The surface covered by this nanobody is a helix and its neighbouring loops on a protein tyrosine phosphatase from Verrucomicrobiota. The sequence shown may be just one domain of that protein.

Target: MQQQRDLIITLCTGNVCRSPMAEKLLQHALSAEDSPLKDMKVVSAGVAAGYGEPASTNSIRALQKVGLDLSKHKSQPLSQDLLDRAFAVFGMTQSHLDITYAYHDTIPQRMHLFREFMEGQSHEIPDPFGGPLPLYVDCLDSMVEAIPSLMSYLRSECRSTDS

Starting nanobody: QVQLVESGGGLVQPGGSLRLSCAASGFTEPPNVMGWYRQAPGKQRELVARFVPNKGTYYADSVKGRFTISGDNAKNTVYLQMNSLKPEDTAVYYCNAFVIEGGNVFNIEYYWGQGTQVTVSS

Backbone model:
Amino acid sequence: MQQQRDLIITLCTGNVCRSPMAEKLLQHALSAEDSPLKDMKVVSAGVAAGYGEPASTNSIRALQKVGLDLSKHKSQPLSQDLLDRAFAVFGMTQSHLDITYAYHDTIPQRMHLFREFMEGQSHEIPDPFGGPLPLYVDCLDSMVEAIPSLMSYLRSECRSTDS
Amino acid sequence: QVQLVESGGGLVQPGGSLRLSCAASGFTEPPNVMGWYRQAPGKQRELVARFVPNKGTYYADSVKGRFTISGDNAKNTVYLQMNSLKPEDTAVYYCNAFVIEGGNVFNIEYYWGQGTQVTVSS
């Protein structure tokens, strides 16, 4: 029995800095939508992640500033099982998508950058690792900036599937 | 020195066909992924198709069913068969490849060809 895919993956390298923040932001934005968007689940993963590592302290602090809680995050590697369930994958940089293409057998059709749908602006979210809290806040702001265009894309894709 | 050389572009009428080729040379390791991007005037470069040796192919929605990517692993060559061409397919087509050096995901080298023009006009 084939079912509509309802999993969205946010993807970075280690799944402790960028993709966990993107996960919480996107899940929060989806919760304000009508079905089927509000019923989608967001998880995050890393192309070179370990299991069970907490989000970086600065990612937790940055996300707290917008009222979201990242303190319970546990890292996970990107797996073929996650990809088989995915409606879409949103990477932070092109290398995240390229590594996925290189190492995994089946890939969802919707493979994009988190910021891909912004006009006339950079589509990549650089790694804040090793930097101070303001760098992580800048990183978070670049994700927040992308939410309206990303949500517009997701609405369009769910309407195309239903039509 | 790594080189990607495209060929096969040209002028074709709507409904016509073209076959692009991209020959890769100078790689010390085989490319992990090869593919085609295109850029129309005034637009951003977009993915057309990707070929992953021994794993599969991937296509942009706008070309599915009309374009076919294939490869010759022994020659590091990728082909794009373009059928049922439309005026909106008019663009410069770029071959792309990358290598994850020694399997280290922190070590990705990207390569691009110079492009070949495809023009679909009556």
């Amino acid at each position: 029995m084939q079912q509509q895919r309802d999993l969205i993956i946010t993807l970075c390298t280690g799944n402790v800095c960028r993709s966990p923040m993107a996960e919480k932001l996107l899940q929060h934005a989806l919760s304000a939508e009508d079905s089927p968007l509000k019923d989608m689940k967001v998880v995050s993963a890393g192309v070179a992640a370990g299991y069970g590592e907490p989000a970086s302290t600065n990612s937790i602090r940055a996300l707290q500033k917008v009222g979201l809680d990242l303190s319970k995050h546990k890292s996970q590697p990107l797996s073929q099982d996650l990809l088989d369930r995915a409606f879409a994958v949103f990477g932070m940089t092109q290398s995240h998508l390229d590594i996925t293409y290189a190492y995994h057998d089946t890939i969802p059709q919707r493979m994009h950058l988190f910021r891909e749908f912004m006009e006339g602006q950079s589509h990549e979210i650089p790694d804040p690792f090793g930097g101070p809290l303001p760098l992580y806040v800048d990183c978070l702001d670049s994700m927040v900036e992308a939410i309206p265009s990303l949500m517009s894309y997701l609405r369009s894709e769910c309407r195309s599937t239903d039509s | 020195q790594v080189q990607l050389v495209e060929s096969g572009g040209g002028l074709v009428q709507p409904g016509g066909s073209l076959r692009l080729s991209c020959a890769a040379s100078g790689f010390t390791e085989p490319p992990n992924v090869m593919g085609w991007y295109r850029q129309a005037p005034g637009k951003q470069r977009e993915l057309v198709a990707r070929f992953v040796p021994n794993k599969g192919t991937y296509y942009a929605d706008s070309v599915k069913g009309r374009f076919t990517i294939s490869g010759d692993n022994a020659k590091n060559t990728v082909y794009l068969q373009m059928n049922s061409l439309k005026p909106e397919d008019t663009a410069v087509y770029y071959c792309n490849a990358f290598v994850i050096e020694g399997g280290n995901v922190f070590n990705i080298e990207y390569y691009w060809g110079q492009g070949t023009q495809v023009t679909v006009s009556s």

Residues are numbered sequentially along each chain, without an antibody numbering scheme. Every structure and binding outcome here is computed rather than measured. All substitutions are in the binder, and each variant is built on and compared with the current lead, initially the starting nanobody.

## Variant 1

What happens with Tyr58Ser + Phe98Ile, in CDR2 and CDR3?

Result: Computed binding goes down, and the starting design stays. Its Tyr58 rests against the target's Tyr101 and Ile107, and its Phe98 against the target's Asp98. The variant cannot be placed reliably, so lost aromatic packing is a plausible but unconfirmed cause.

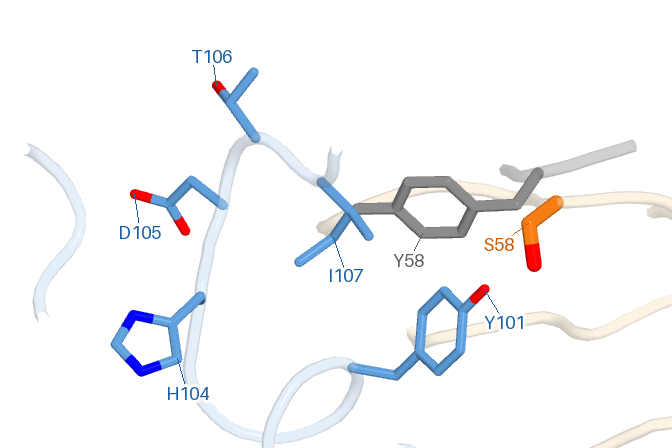
Tyr58Ser near the target's Tyr101 and Ile107, with the old side chain gray, the new one orange and target residues blue. Only one of the repeated predictions is pictured each time, with dashes for its possible hydrogen bonds; only those that persist from model to model count as bonds in the text.

## Variant 2

How does the CDR2 pair Tyr58Phe + Tyr59Leu fare?

Result: Predicted affinity is higher, making this the current lead. Phe58, a ring without the hydroxyl, stays against the target's Tyr101 and trades Ile107 for Met111. Position 59, previously without steady contact, forms a backbone hydrogen bond to the target's Gln109, and framework Asp61 bonds to Gln109 too. Either substitution could be responsible.

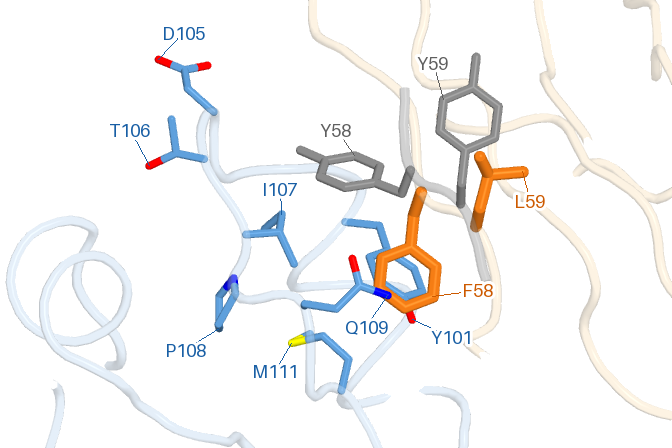
Tyr58Phe + Tyr59Leu with the target's Tyr101, Ile107, Gln109 and Met111.

## Variant 3

What does Phe58Lys do in CDR2?

Result: Predicted binding is stronger, and Lys58 is carried forward. Ring packing on the target's Tyr101 and Met111 gives way to hydrogen bonds with the Met111 backbone and His112. The pose shifts, losing both bonds to the target's Gln109, while binder Lys55 gains one to the Tyr101 backbone. Lysine's long reach apparently finds polar partners beside the hydrophobic patch.

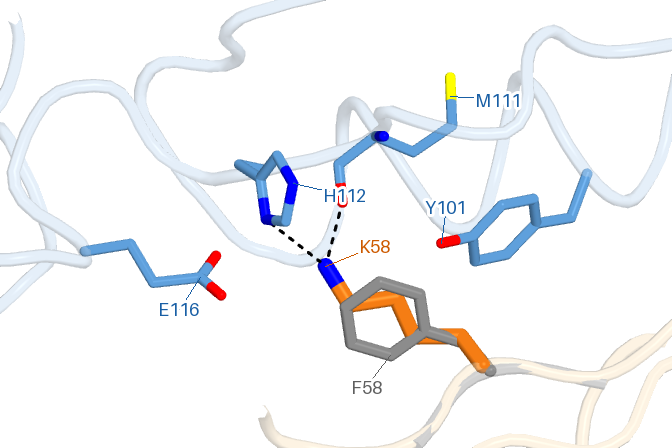
Phe58Lys near the target's Tyr101, Met111, His112 and Glu116, with the old binder laid onto the new pose.

## Variant 4

How does CDR3 respond to Val105Pro?

Result: Computed binding goes down sharply, so the current lead stands. Val105 lies against the target's Ile99 and Tyr103, whereas the proline variant has no dependable pose. Proline restricts the backbone, which may not suit the loop in this particular sequence.

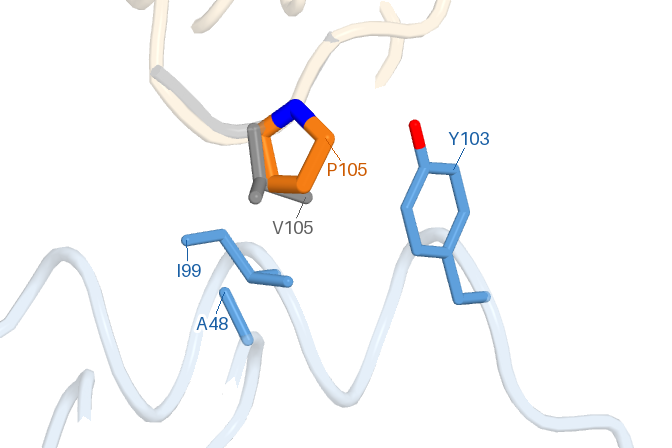
Val105Pro beside the target's Ala48, Ile99 and Tyr103.

## Variant 5

What follows from Ile100Phe, also in CDR3?

Result: This is a much poorer predicted binder and is dropped. Ile100 sits against the target's Ile99 and Tyr103. A larger, rigid ring may not fit there, though no trustworthy pose is available to check this.

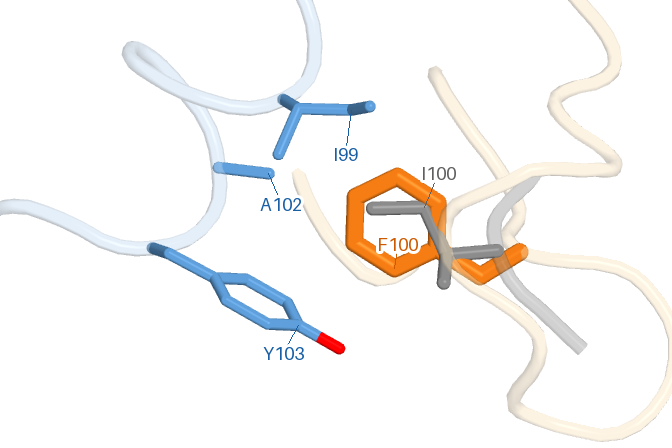
Ile100Phe with the target's Ile99, Ala102 and Tyr103.

## Variant 6

What is the effect of Gly103Leu + Ile108Tyr in CDR3?

Result: Computed binding goes up, and both substitutions enter the current lead. Ile108 only grazes the target's Ser95, but the larger Tyr108 packs against both Ser95 and Ile99. Leu103 gives up glycine's backbone hydrogen bond to the target's Tyr103 and hardly meets that residue. The contacts point toward Tyr108 as the helpful change, although it is not tested alone.

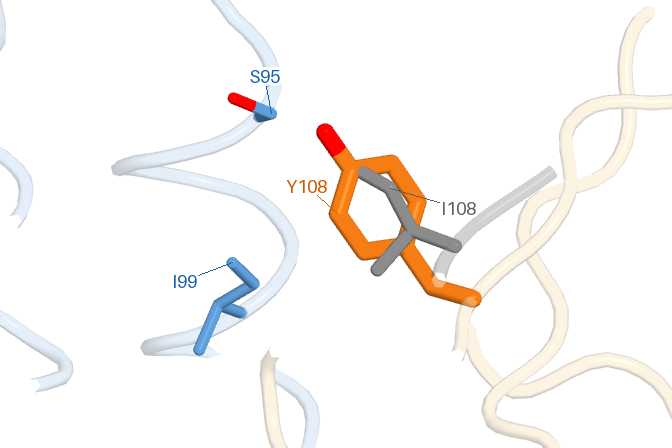
Ile108Tyr next to the target's Ser95 and Ile99.

## Variant 7

What about another CDR3 pair, Val105Phe + Tyr110Phe?

Result: Predicted affinity is far lower, and neither is kept. Val105 nestles among the target's Ala48, Ile99 and Tyr103, while Tyr110 touches Ser95 and hydrogen-bonds to Asp98. Phenylalanine could crowd the first site and lacks the hydroxyl for the second, but the variant's pose is too uncertain to tell which matters.

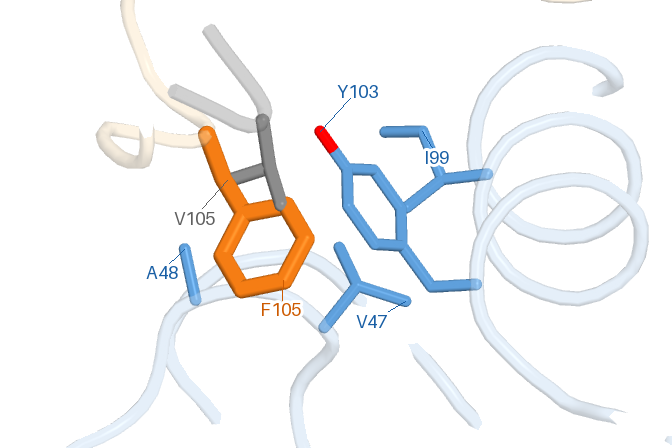
Val105Phe with the target's Val47, Ala48, Ile99 and Tyr103.

## Variant 8

Where does Val52Ile + Lys58Phe take CDR2?

Result: The variant is a better predicted binder and becomes the current lead. Ile52, like valine, touches the target's Tyr101. Position 58 surrenders hydrogen bonds to the target's Met111 backbone and His112 and a salt bridge to Glu116, packing instead on Tyr101, Ile107, Gln109 and Met111. Since lysine outdid phenylalanine earlier, the preference may depend on Ile52 or other intervening changes.

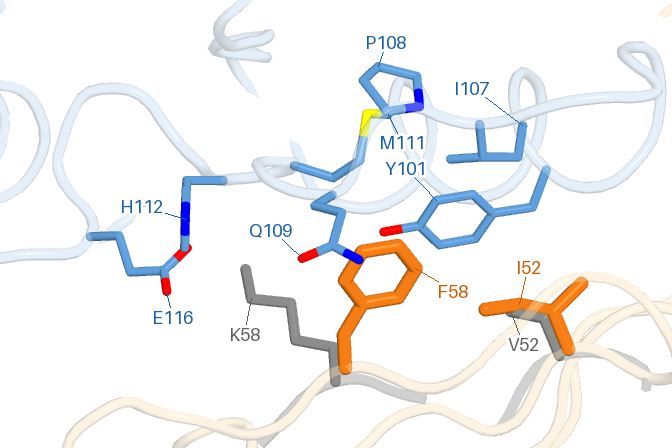
Lys58Phe + Val52Ile with the target's Tyr101, Ile107, Met111, His112 and Glu116.

## Variant 9

How does Arg50Gln + Phe58Thr + Tyr108Asn, spanning CDR2 and CDR3, compare?

Result: Predicted binding is weaker, leaving the current lead in place. Arg50's salt bridge to the target's Asp98 becomes a hydrogen bond from neutral glutamine. Of the ring's partners on the target, Thr58 retains only Tyr101. Asn108 loses the target's Ser95 and just brushes Ile99. Any of these losses could contribute.

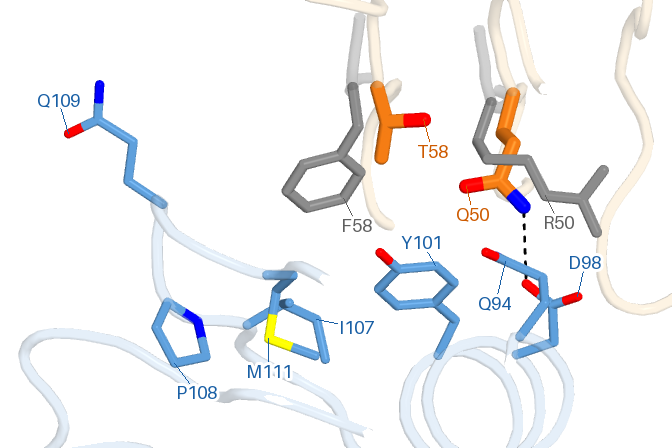
Phe58Thr + Arg50Gln near the target's Asp98, Tyr101, Ile107 and Met111.

## Variant 10

What does Ile52Met change in CDR2?

Result: Computed binding goes down steeply, and Ile52 is retained. Methionine still touches the target's Tyr101, but binder Phe58 loses its packing on Tyr101, Ile107 and Met111. The longer, unbranched side chain seems to unsettle the nearby ring, and new backbone hydrogen bonds from CDR3 to the target's Tyr103 do not compensate.

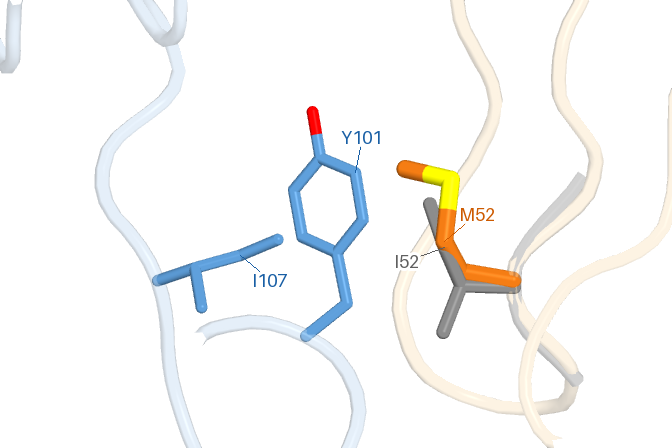
Ile52Met beside the target's Tyr101 and Ile107.

## Variant 11

What comes of Thr57Ser + Val105Pro, in CDR2 and CDR3?

Result: Predicted affinity is about the same, and the current lead is unchanged. Neither residue at 57 contacts the target steadily. Pro105 keeps the target's Tyr103 but lets go of Ala48 and Ile99, while binder Leu103 gains a backbone hydrogen bond to Tyr103. The contrast with variant 4 suggests that proline's effect depends on the surrounding sequence.

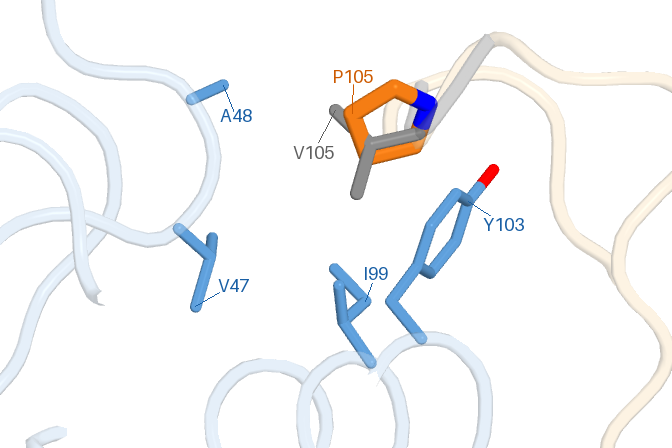
Val105Pro near the target's Val47, Ala48, Ile99 and Tyr103.

## Variant 12

How does CDR3 take Leu103Gly + Val105Pro + Phe106Leu?

Result: Predicted binding is stronger, and all three join the current lead. Leu103 has no steady contact, whereas Gly103 restores the backbone hydrogen bond to the target's Tyr103. Pro105 again keeps only that tyrosine, and Leu106 covers the target's Thr13 and Ala48 as phenylalanine does. Flexible glycine and rigid proline may shape the loop favorably together, but their contributions cannot be separated.

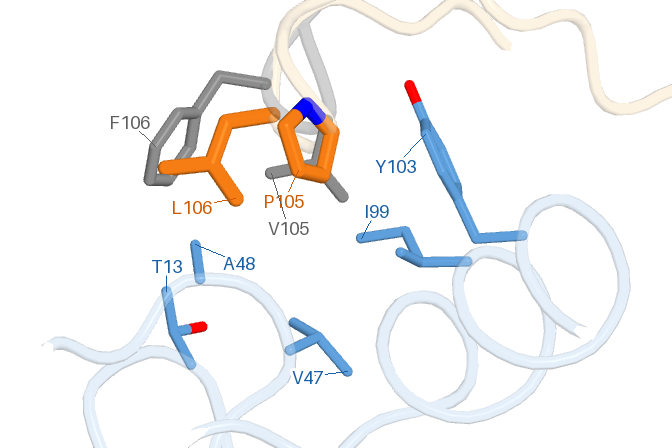
Val105Pro + Phe106Leu with the target's Thr13, Ala48, Ile99 and Tyr103.

## Variant 13

What happens when Asn32Gln + Ile52Val + Phe98Asn alters all three CDRs?

Result: Predicted affinity is much lower, so the variant is set aside. In the current lead, Asn32 touches the target's Ala102, Ile52 its Tyr101, and Phe98 its Asp98 and Ile99. No reliable pose emerges for the variant. Valine at 52 served in earlier leads, which casts more suspicion on the lost ring or the longer glutamine.

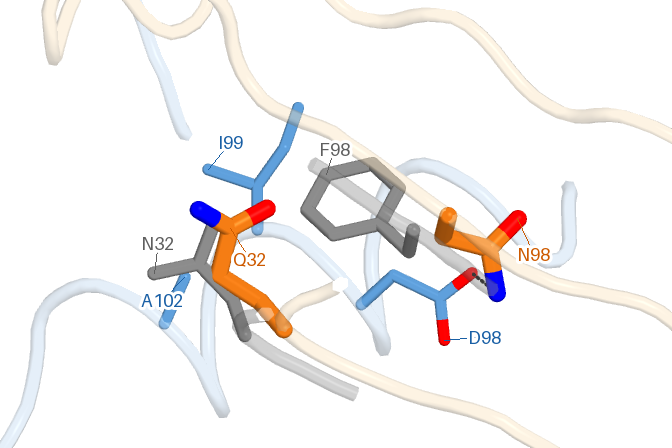
Phe98Asn + Asn32Gln near the target's Asp98, Ile99 and Ala102.

## Variant 14

How does Phe58Tyr + Gly102Asp + Tyr110Trp, across CDR2 and CDR3, perform?

Result: It is a poorer predicted binder and is not adopted. Tyr58 hydrogen-bonds to the target's Glu116 in place of packing on Tyr101, Ile107 and Met111. Asp102 loses glycine's backbone bond to the target's Tyr103. Trp110 lies against the target's Gln94 and Ser95 without tyrosine's bond to Asp98. The cost may be shared.

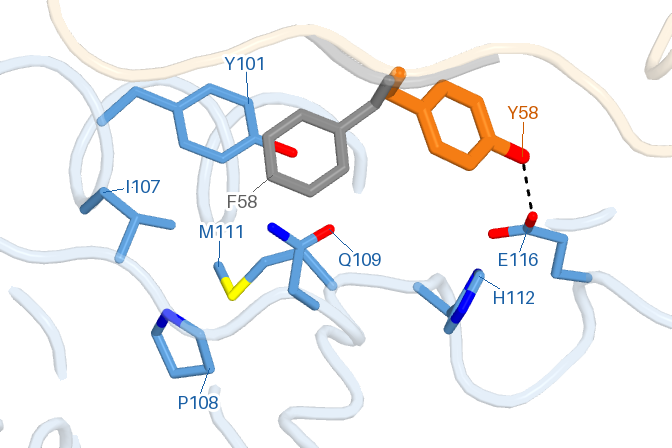
Phe58Tyr with the target's Tyr101, Ile107, Met111 and Glu116.

## Variant 15

What do Leu59Tyr + Glu101Tyr, in CDR2 and CDR3, bring?

Result: Computed binding is essentially unchanged, and the current lead remains. Neither binder position touches the target steadily, before or after, which probably explains why. A few contacts come and go elsewhere.

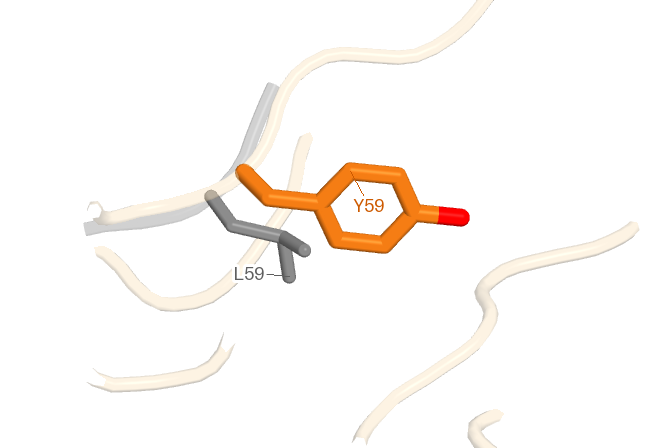
Leu59Tyr, with no target residue close enough to be drawn.

## What the target wants

The best design is variant 12, a far better predicted binder than the start, with a confidently modelled interface. It carries Val52Ile + Tyr58Phe + Tyr59Leu + Val105Pro + Phe106Leu + Ile108Tyr.

Final nanobody: QVQLVESGGGLVQPGGSLRLSCAASGFTEPPNVMGWYRQAPGKQRELVARFIPNKGTFLADSVKGRFTISGDNAKNTVYLQMNSLKPEDTAVYYCNAFVIEGGNPLNYEYYWGQGTQVTVSS

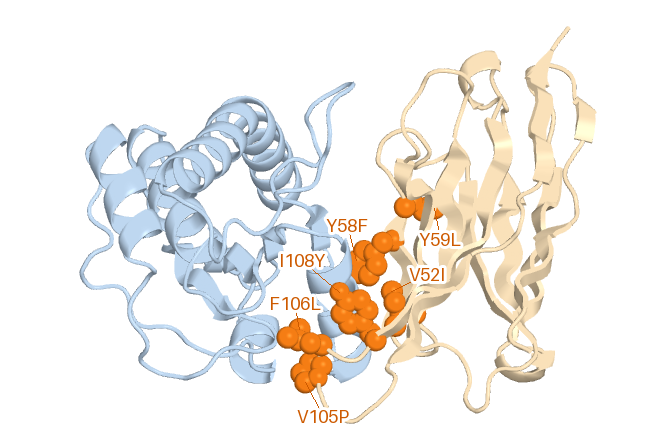
The whole final complex, with the target pale blue, the binder pale orange and side chains that differ from the start as orange spheres.

The predictions favor hydrophobic cover around the target's Tyr101, Ile107 and Met111, supplied by a branched isoleucine at binder position 52 and phenylalanine at 58. Lysine at 58 offers a polar alternative in an earlier context. The target's Asp98 is met by a positive charge from Arg50 and a hydrogen bond from Tyr110.

In CDR3, the favored design places rings at 98 and 108 against the target's Ile99, and isoleucine at 100 against Ala102 and Tyr103. Glycines at 102 and 103 make backbone hydrogen bonds to that same tyrosine, while Leu106 covers the target's Thr13 and Ala48. Proline at 105 suits only some surrounding sequences.

The clearest things to avoid, by these predictions, are methionine at binder position 52 and phenylalanine at 100. Small polar residues at 58, loss of the ring at 98 or 108, and replacement of Arg50 or Tyr110 also look unfavorable, though each is seen only alongside other substitutions.